# Side-chain swaps in a minibinder against an LGFP repeat-containing protein

Target, an LGFP repeat-containing protein from Streptosporangiaceae (possibly a single domain of it): MRLRTSLTALLSATAVAVTLTAATTSPANAAAIPKFKQPKVFGTSFQKDPKHDFTKRISPRHDGVLRGWITHHRGGIAEYEPIKWAKGKHTQGRFVGPPEGDVTRYASPISKNVAFYSSYGCRGGDGGVTVDNRGVGDKRCSRKEFFSRLKDRHPALITVYRGKIVKFQEIYVP

Starting minibinder, 73 residues: MKKLKIDYKLKSIKQLSKTDDSATYKLSYYPKDSKEIKEKTITLSKEDAENLPSFFQGENKKLKKIINEAINS

Modelled complex:
Amino acid sequence: MRLRTSLTALLSATAVAVTLTAATTSPANAAAIPKFKQPKVFGTSFQKDPKHDFTKRISPRHDGVLRGWITHHRGGIAEYEPIKWAKGKHTQGRFVGPPEGDVTRYASPISKNVAFYSSYGCRGGDGGVTVDNRGVGDKRCSRKEFFSRLKDRHPALITVYRGKIVKFQEIYVP
Amino acid sequence: MKKLKIDYKLKSIKQLSKTDDSATYKLSYYPKDSKEIKEKTITLSKEDAENLPSFFQGENKKLKKIINEAINS
């Protein structure tokens, strides 16, 4: 069963373009993402969602921020899973997903207003690092560019709100 | 003589340029008890630049020292 429709129904429709605008309400909608508790960026355990119903074929994670990656995308629905940092004995380590056979997987629509933050700039840049003090991407890039990156299984902080992915922040790894 | 000691909060790191042997970064930070953003530029060797992820994990004393010294300079 799919989640509620996107904010697109807000409509744009008709009135917007002209009067608006009155459109005084648009900015408030764009800023509606709550401040969720942040996970440890290089956390060494998988985050849990104990209230999640794994019996459903398509089921979003409960609202919050997941350290994870997108494993599949089709028709604006992303499948994603938790990740953890696996320290190397003599290397920096790497992010890993759940063991094979683990059924911990989520699926959510991607918001039309998804906020995508790249850790290495946007297309057309030099590919250099763009991060905050945690190593989390802080360069806002377009929604189109977000979709172009989905095949990479890039480590990220994924924010789910009202059953939709509303923010995706890459975690910098070389 | 007095050791310069600046408590600061690092805000961001952005690559400004790269050569075969090095990369130059803009560090943006807040000085202690300030909302004013200040900036410093550092140049890291290729090896040190490749190790930035260990700095974000809090596991790179060399890079921590380099960054602290640049901000406190």
């Amino acid at each position: 069963m799919r989640l509620r429709t996107s904010l697109t129904a807000l409509l744009s429709a008709t009135a917007v373009a002209v009067t608006l605008t009155a459109a005084t309400t648009s900015p408030a909608n764009a800023a509606a993402i709550p401040k969720f508790k942040q996970p440890k960026v290089f956390g060494t355990s998988f985050q849990k969602d104990p209230k999640h119903d794994f019996t459903k074929r398509i089921s979003p994670r409960h609202d919050g921020v997941l350290r994870g990656w997108i494993t599949h995308h089709r028709g604006g629905i992303a499948e994603y899973e938790p990740i953890k940092w696996a320290k190397g004995k003599h290397t920096q380590g790497r992010f890993v997903g759940p063991p094979e056979g683990d059924v911990t997987r989520y699926a959510s629509p991607i918001s039309k207003n998804v906020a995508f933050y790249s850790s290495y700039g946007c297309r057309g840049g030099d590919g250099g690092v763009t991060v905050d003090n945690r190593g989390v991407g802080d360069k806002r890039c377009s929604r189109k560019e977000f979709f172009s990156r989905l095949k990479d299984r890039h480590p990220a902080l994924i924010t789910v709100y009202r059953g939709k992915i509303v923010k995706f922040q890459e975690i910098y790894v070389p | 003589m007095k050791k310069l000691k600046i408590d600061y909060k690092l805000k961001s790191i952005k690559q400004l340029s790269k050569t075969d042997d090095s990369a130059t970064y803009k560090l943006s930070y807040y000085p202690k008890d300030s909302k004013e953003i200040k900036e410093k530029t550092i140049t890291l060797s290729k090896e040190d630049a490749e190790n930035l992820p260990s700095f974000f994990q809090g596991e790179n004393k060399k890079l921590k020292k380099i960054i602290n010294e640049a901000i406190n300079s």

The site has two parts. Binder strand 1 runs along target residues G128 to N133, pairing backbone to backbone through K11, I13 and Q15. Binder helix 1 lies against a surface that includes target F42, W85, Q92, Y172 and P174, and the binder's loop residue E59 forms a salt bridge with target K87.

All structures and outcomes described here are computational predictions, and none has been tested experimentally. Each step applies one or more swaps to the parent, the best design so far, and is judged against it.

## Strand 1 and the contact face of helix 1

Step 1 is K11→Y, at a strand position whose backbone hydrogen-bonds to that of target N133. The modelled interface deteriorates sharply, and the starting design remains the parent. The variant cannot be placed on the target with confidence. Tyrosine could in principle make the same backbone bond, so the contacts do not explain the loss.

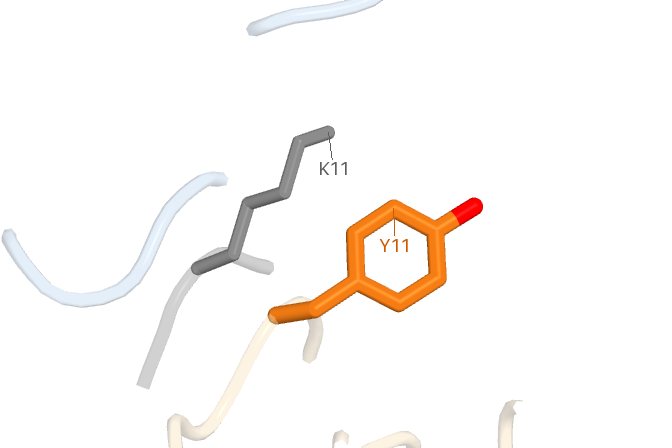
K11→Y, with the old side chain in gray and the new in orange; target residues, blue in other close-ups, are too distant to appear. Here and below, any dashes link polar atoms that lie close in one sampled model; only those that persist from model to model count as bonds in the text.

In step 2, L52→V shortens a helix 1 side chain that only grazes target Y172. By the model, the variant is much less likely to bind, and it is dropped. Valine rests against Y172, but binder Q57 loses its hydrogen bond to target W85. A β-branched residue suits a helix less well than leucine and may shift this one.

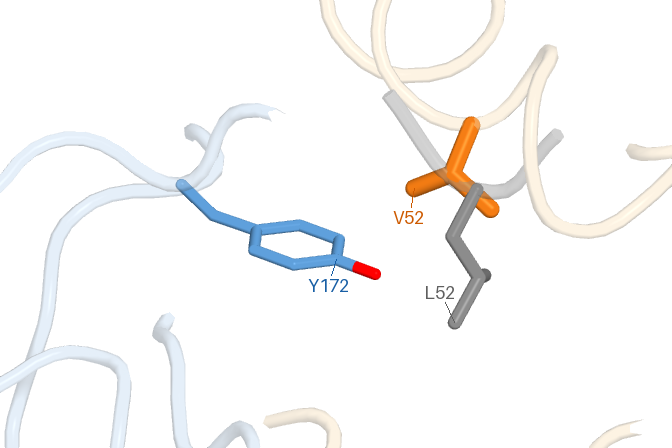
L52→V beside target Y172.

Step 3, K11→P, returns to the lysine paired with target N133. The result is a far poorer modelled interface, so lysine stays. No reliable binding mode emerges. Proline lacks an amide hydrogen and tends to disrupt strands, although the tyrosine result suggests that losing lysine is itself costly.

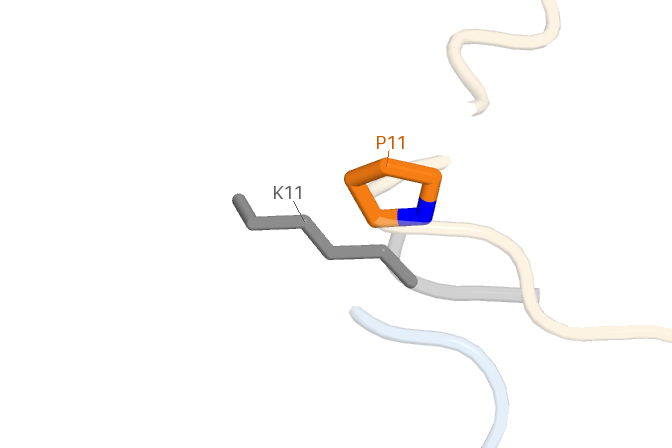
K11→P, with no target residue near enough to be shown.

Step 4 combines I13→R + Q15→R. In the parent, I13 pairs with the backbone of target V131, while Q15 pairs with target V129 and lies against G128. Predicted binding becomes much less likely, and neither swap is kept. The binder's placement is now uncertain. Two long, positively charged side chains on the same face of the strand may be hard to accommodate, but their separate effects are unknown.

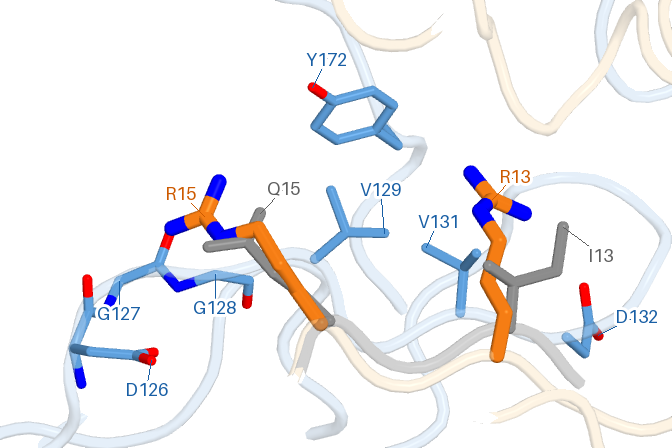
I13→R + Q15→R overlaid on the parent's pose, near target residues including G128, V129 and V131.

In step 5, F56→E replaces a helix 1 ring that nestles against target V131, N133, R134 and G135. The modelled interface deteriorates severely, leaving the parent in place. No dependable complex is predicted, probably because glutamate removes a broad nonpolar surface and brings a charge into a sheltered spot.

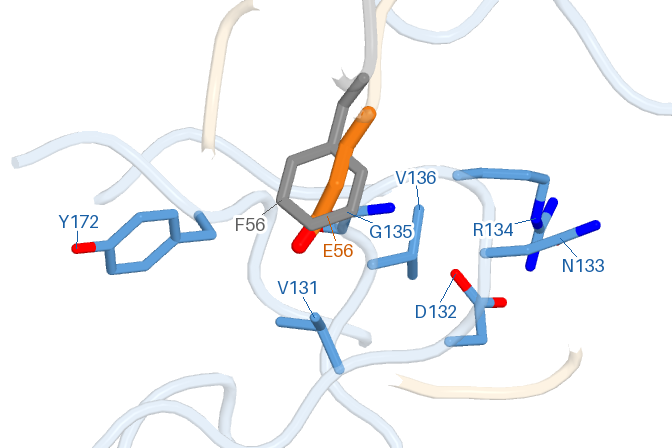
F56→E superimposed on the parent's pose, with target V131 to V136 and Y172.

Step 6 makes L52→N at the leucine that brushes target Y172. This design is far less likely to bind, by the model, and is set aside. Its position on the target is unresolved. Asparagine is polar and, like valine, a poorer helix former than leucine, so L52 may matter mainly for supporting helix 1.

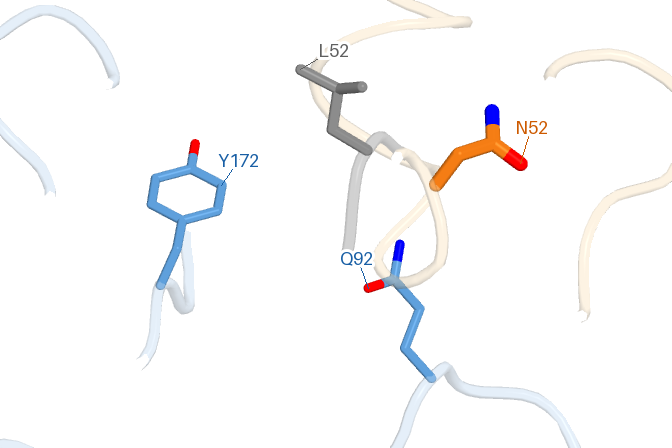
L52→N in the parent's pose, alongside target Q92 and Y172.

Step 7, L10→F, alters a strand residue that touches target N133 and hydrogen-bonds to it through the binder backbone. The modelled interface deteriorates, though less than in the preceding steps, and leucine is retained. Phenylalanine still touches N133, but the hydrogen bond disappears, as does the contact between binder F56 and N133. The bulkier ring may disturb the fit around this target loop.

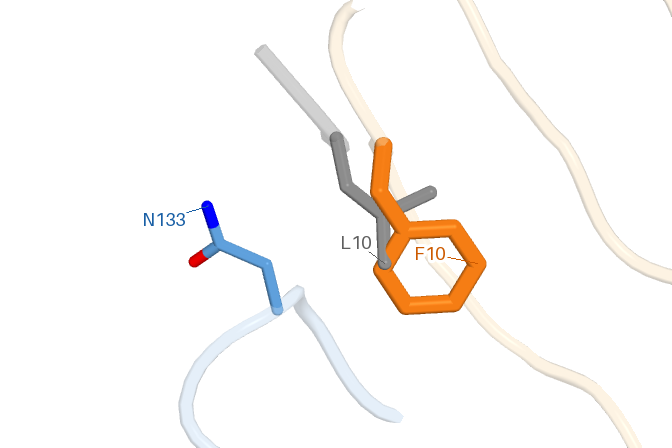
L10→F next to target N133.

Step 8 introduces K11→F, again where the binder backbone meets target N133. The predicted likelihood of binding falls steeply, and the parent is unchanged. No trustworthy arrangement of the two chains is found. Tyrosine, proline and phenylalanine all remove a flexible, charged side chain, which may serve the binder's own surface or fold; the target contacts offer no explanation.

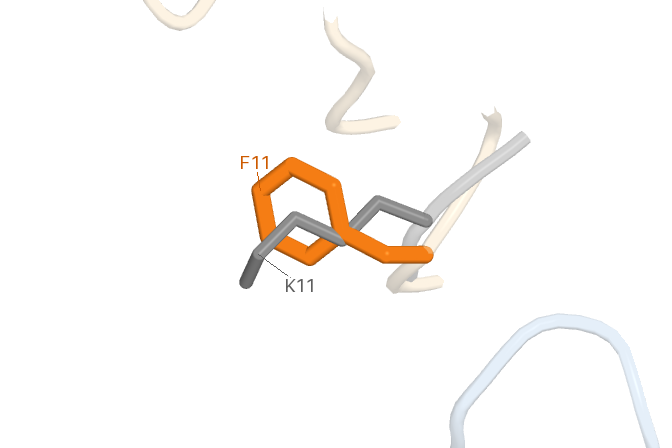
K11→F, with no target residue within drawing range.

In step 9, L10→M changes the leucine that lies against, and hydrogen-bonds to, target N133. A large deterioration of the modelled interface follows, and the swap is discarded. The variant has no well-defined placement. Since methionine and phenylalanine are both nonpolar, leucine's shape seems to count as well as its hydrophobicity.

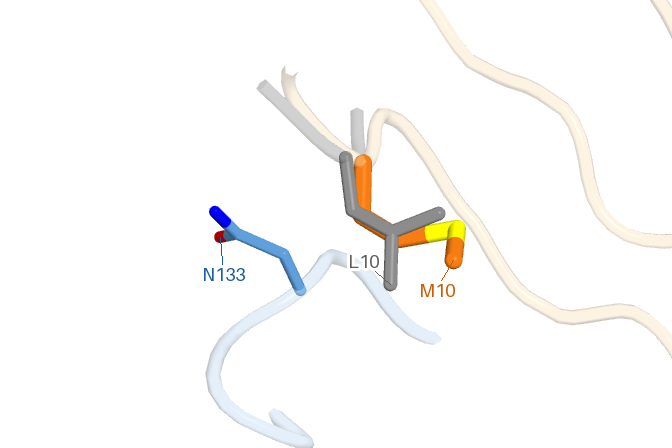
L10→M with target N133.

Step 10 is F56→A, at the ring that covers target V131 and N133 to G135. By the model, binding is much less likely, so phenylalanine stays. The complex is too uncertain for contacts to be assigned. Alanine adds no charge and favors helices, which points to lost packing as the cost it shares with glutamate.

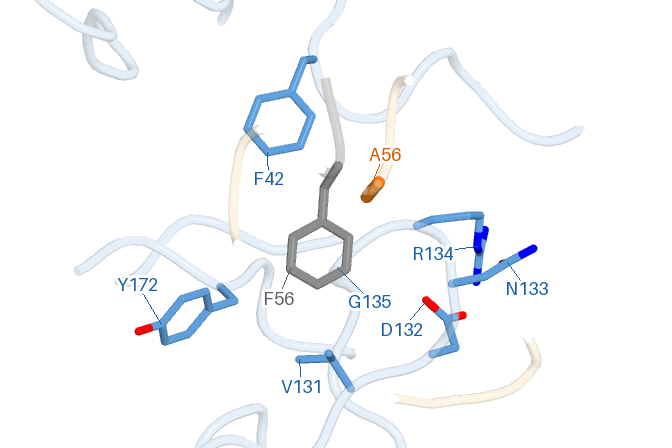
F56→A overlaid on the parent's pose, among target F42, V131 to G135 and Y172.

Step 11, F56→S, puts a small polar residue in place of the same ring, opposite target V131 and N133 to G135. The modelled interface is far worse, and the starting design is still the parent. Again no convincing placement appears. With charged, small nonpolar and small polar replacements all faring badly, this patch appears to need a large hydrophobic side chain.

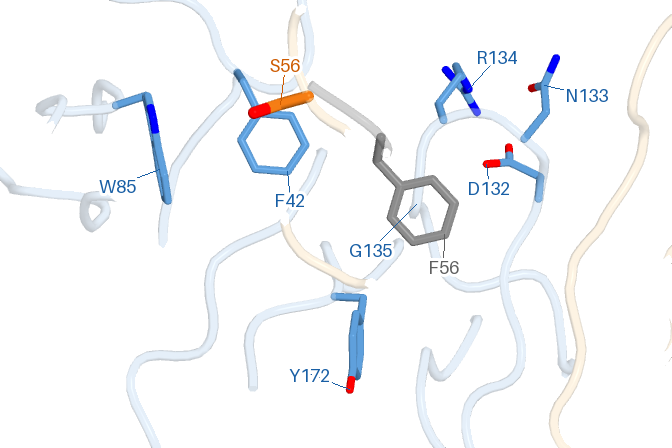
F56→S in the parent's pose, with target F42, W85, D132 to G135 and Y172.

## The strand pairing at target V131

Step 12 makes I13→V, trimming a carbon from the residue whose backbone pairs with target V131. The modelled interface improves, and this variant becomes the parent. Valine keeps the backbone bond, and the changes appear elsewhere. Binder Y25 gains a hydrogen bond to target Y172, while binder L52 and P53 reach target P174 and W85, respectively. Binder Q15 leaves target G128, and binder Q57 loses both its hydrogen bond and its packing with W85. Valine retains the β-branching that suits a strand, and its smaller size may let the binder settle differently, though the local contacts do not account for the gain.

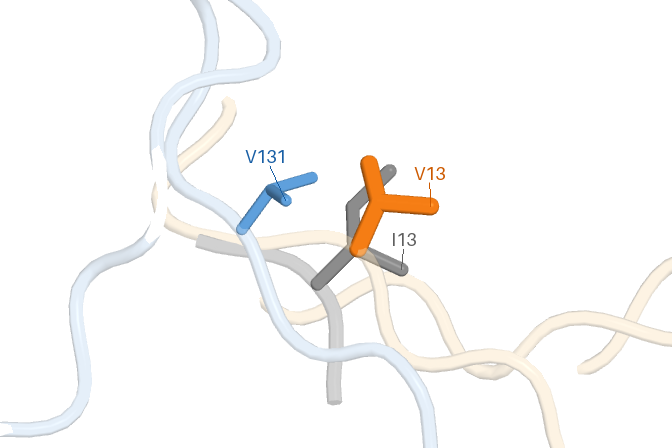
I13→V opposite target V131.

## Helix 1 and the target's aromatic surface

In step 13, Q57→A is applied to the V13 parent, where the glutamine touches only target F42. The design is more likely to bind, by the model, and A57 is carried forward with V13. Alanine sits against both F42 and W85 of the target. Binder Q15 regains target G128, the backbone of binder E50 hydrogen-bonds to target Q92, and binder L52 trades target P174 for Y172. The bond from binder Y25 to Y172 is lost. A small, helix-favoring side chain probably lets the helix approach the aromatic rings more closely than a glutamine that has already lost its hydrogen bond.

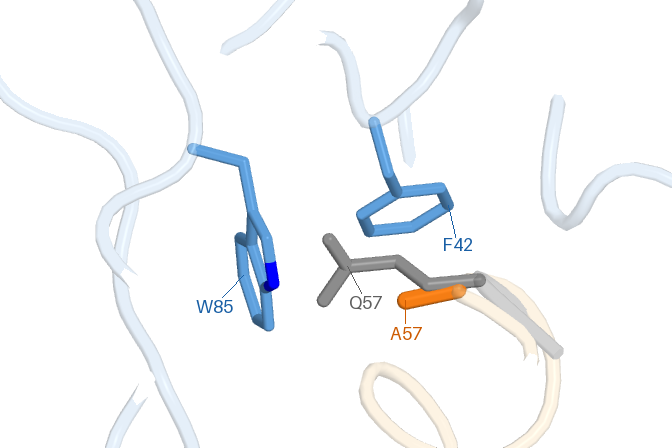
Q57→A near target F42 and W85, with the previous binder overlaid on the new pose.

Step 14 is L52→Y, at a leucine that now rests on target Y172. The modelled interface deteriorates greatly, so the parent with V13 and A57 stands. The variant finds no reliable seat on the target. Tyrosine may be too bulky here; taken with valine and asparagine, it suggests a space closely fitted to leucine.

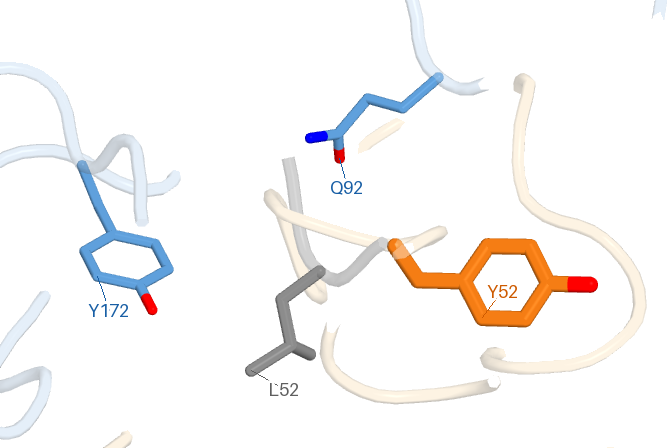
L52→Y superimposed on the parent's pose, beside target Q92 and Y172.

Step 15 pairs E39→T + P53→T. Binder E39, on strand 3, has no persistent contact with the target, whereas P53 in helix 1 touches target F42, Q92, Y172 and P174. The modelled interface improves, and both swaps are kept. T39 likewise makes no lasting contact. T53 lies against target F42, W85 and Q92, hydrogen-bonds to Q92 through its own backbone, and also bonds to the backbone of Y172. Threonine offers an amide hydrogen and a hydroxyl, both absent from proline, while remaining compact. Position 53 is therefore the more plausible source of the gain, but neither swap is tested alone, so the credit cannot be assigned.

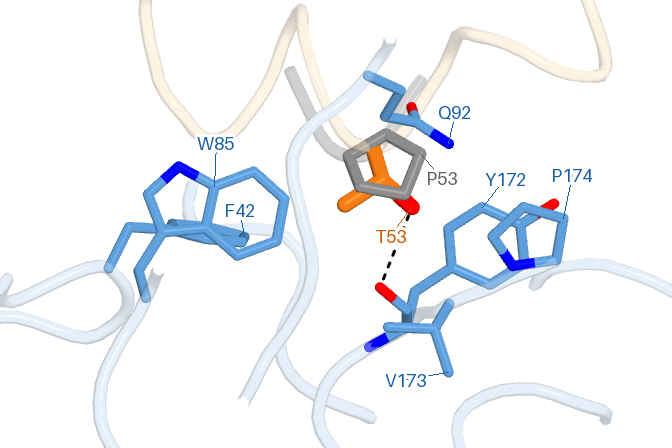
P53→T among target F42, W85, Q92 and Y172 to P174.

## The interface as a whole

The best design overall carries I13→V + E39→T + P53→T + Q57→A. Its interface is predicted with confidence, and by the model it is far more likely to bind than the starting design.

Its sequence is: MKKLKIDYKLKSVKQLSKTDDSATYKLSYYPKDSKEIKTKTITLSKEDAENLTSFFAGENKKLKKIINEAINS

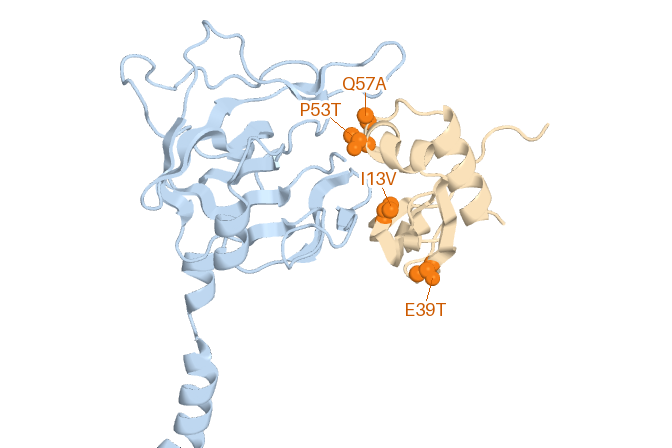
The final complex, with the target in pale blue, the binder in pale orange and side chains that differ from the start as orange spheres.

The predictions favor a binder strand that pairs through positions 11, 13 and 15 with target N133, V131 and V129. Although these bonds involve the backbone, side chains still matter: of those tried, leucine is preferred at 10, lysine at 11 and the compact, β-branched valine at 13.

On helix 1, they favor leucine at 52 against target Y172, a large hydrophobic ring at 56 over target V131 and N133 to G135, and a small nonpolar residue at 57 against target F42 and W85. Threonine at 53, favored in combination with T39, supplies both packing and hydrogen bonds, and joins binder E50 and S54 in presenting backbone groups to target Q92. At the margins, binder Y25 meets target V129, and binder E59 meets target W85 and K87.

The predictions argue against phenylalanine or methionine at binder position 10, aromatics or proline at 11, paired arginines at 13 and 15, valine, asparagine or tyrosine at 52, and small or acidic residues at 56.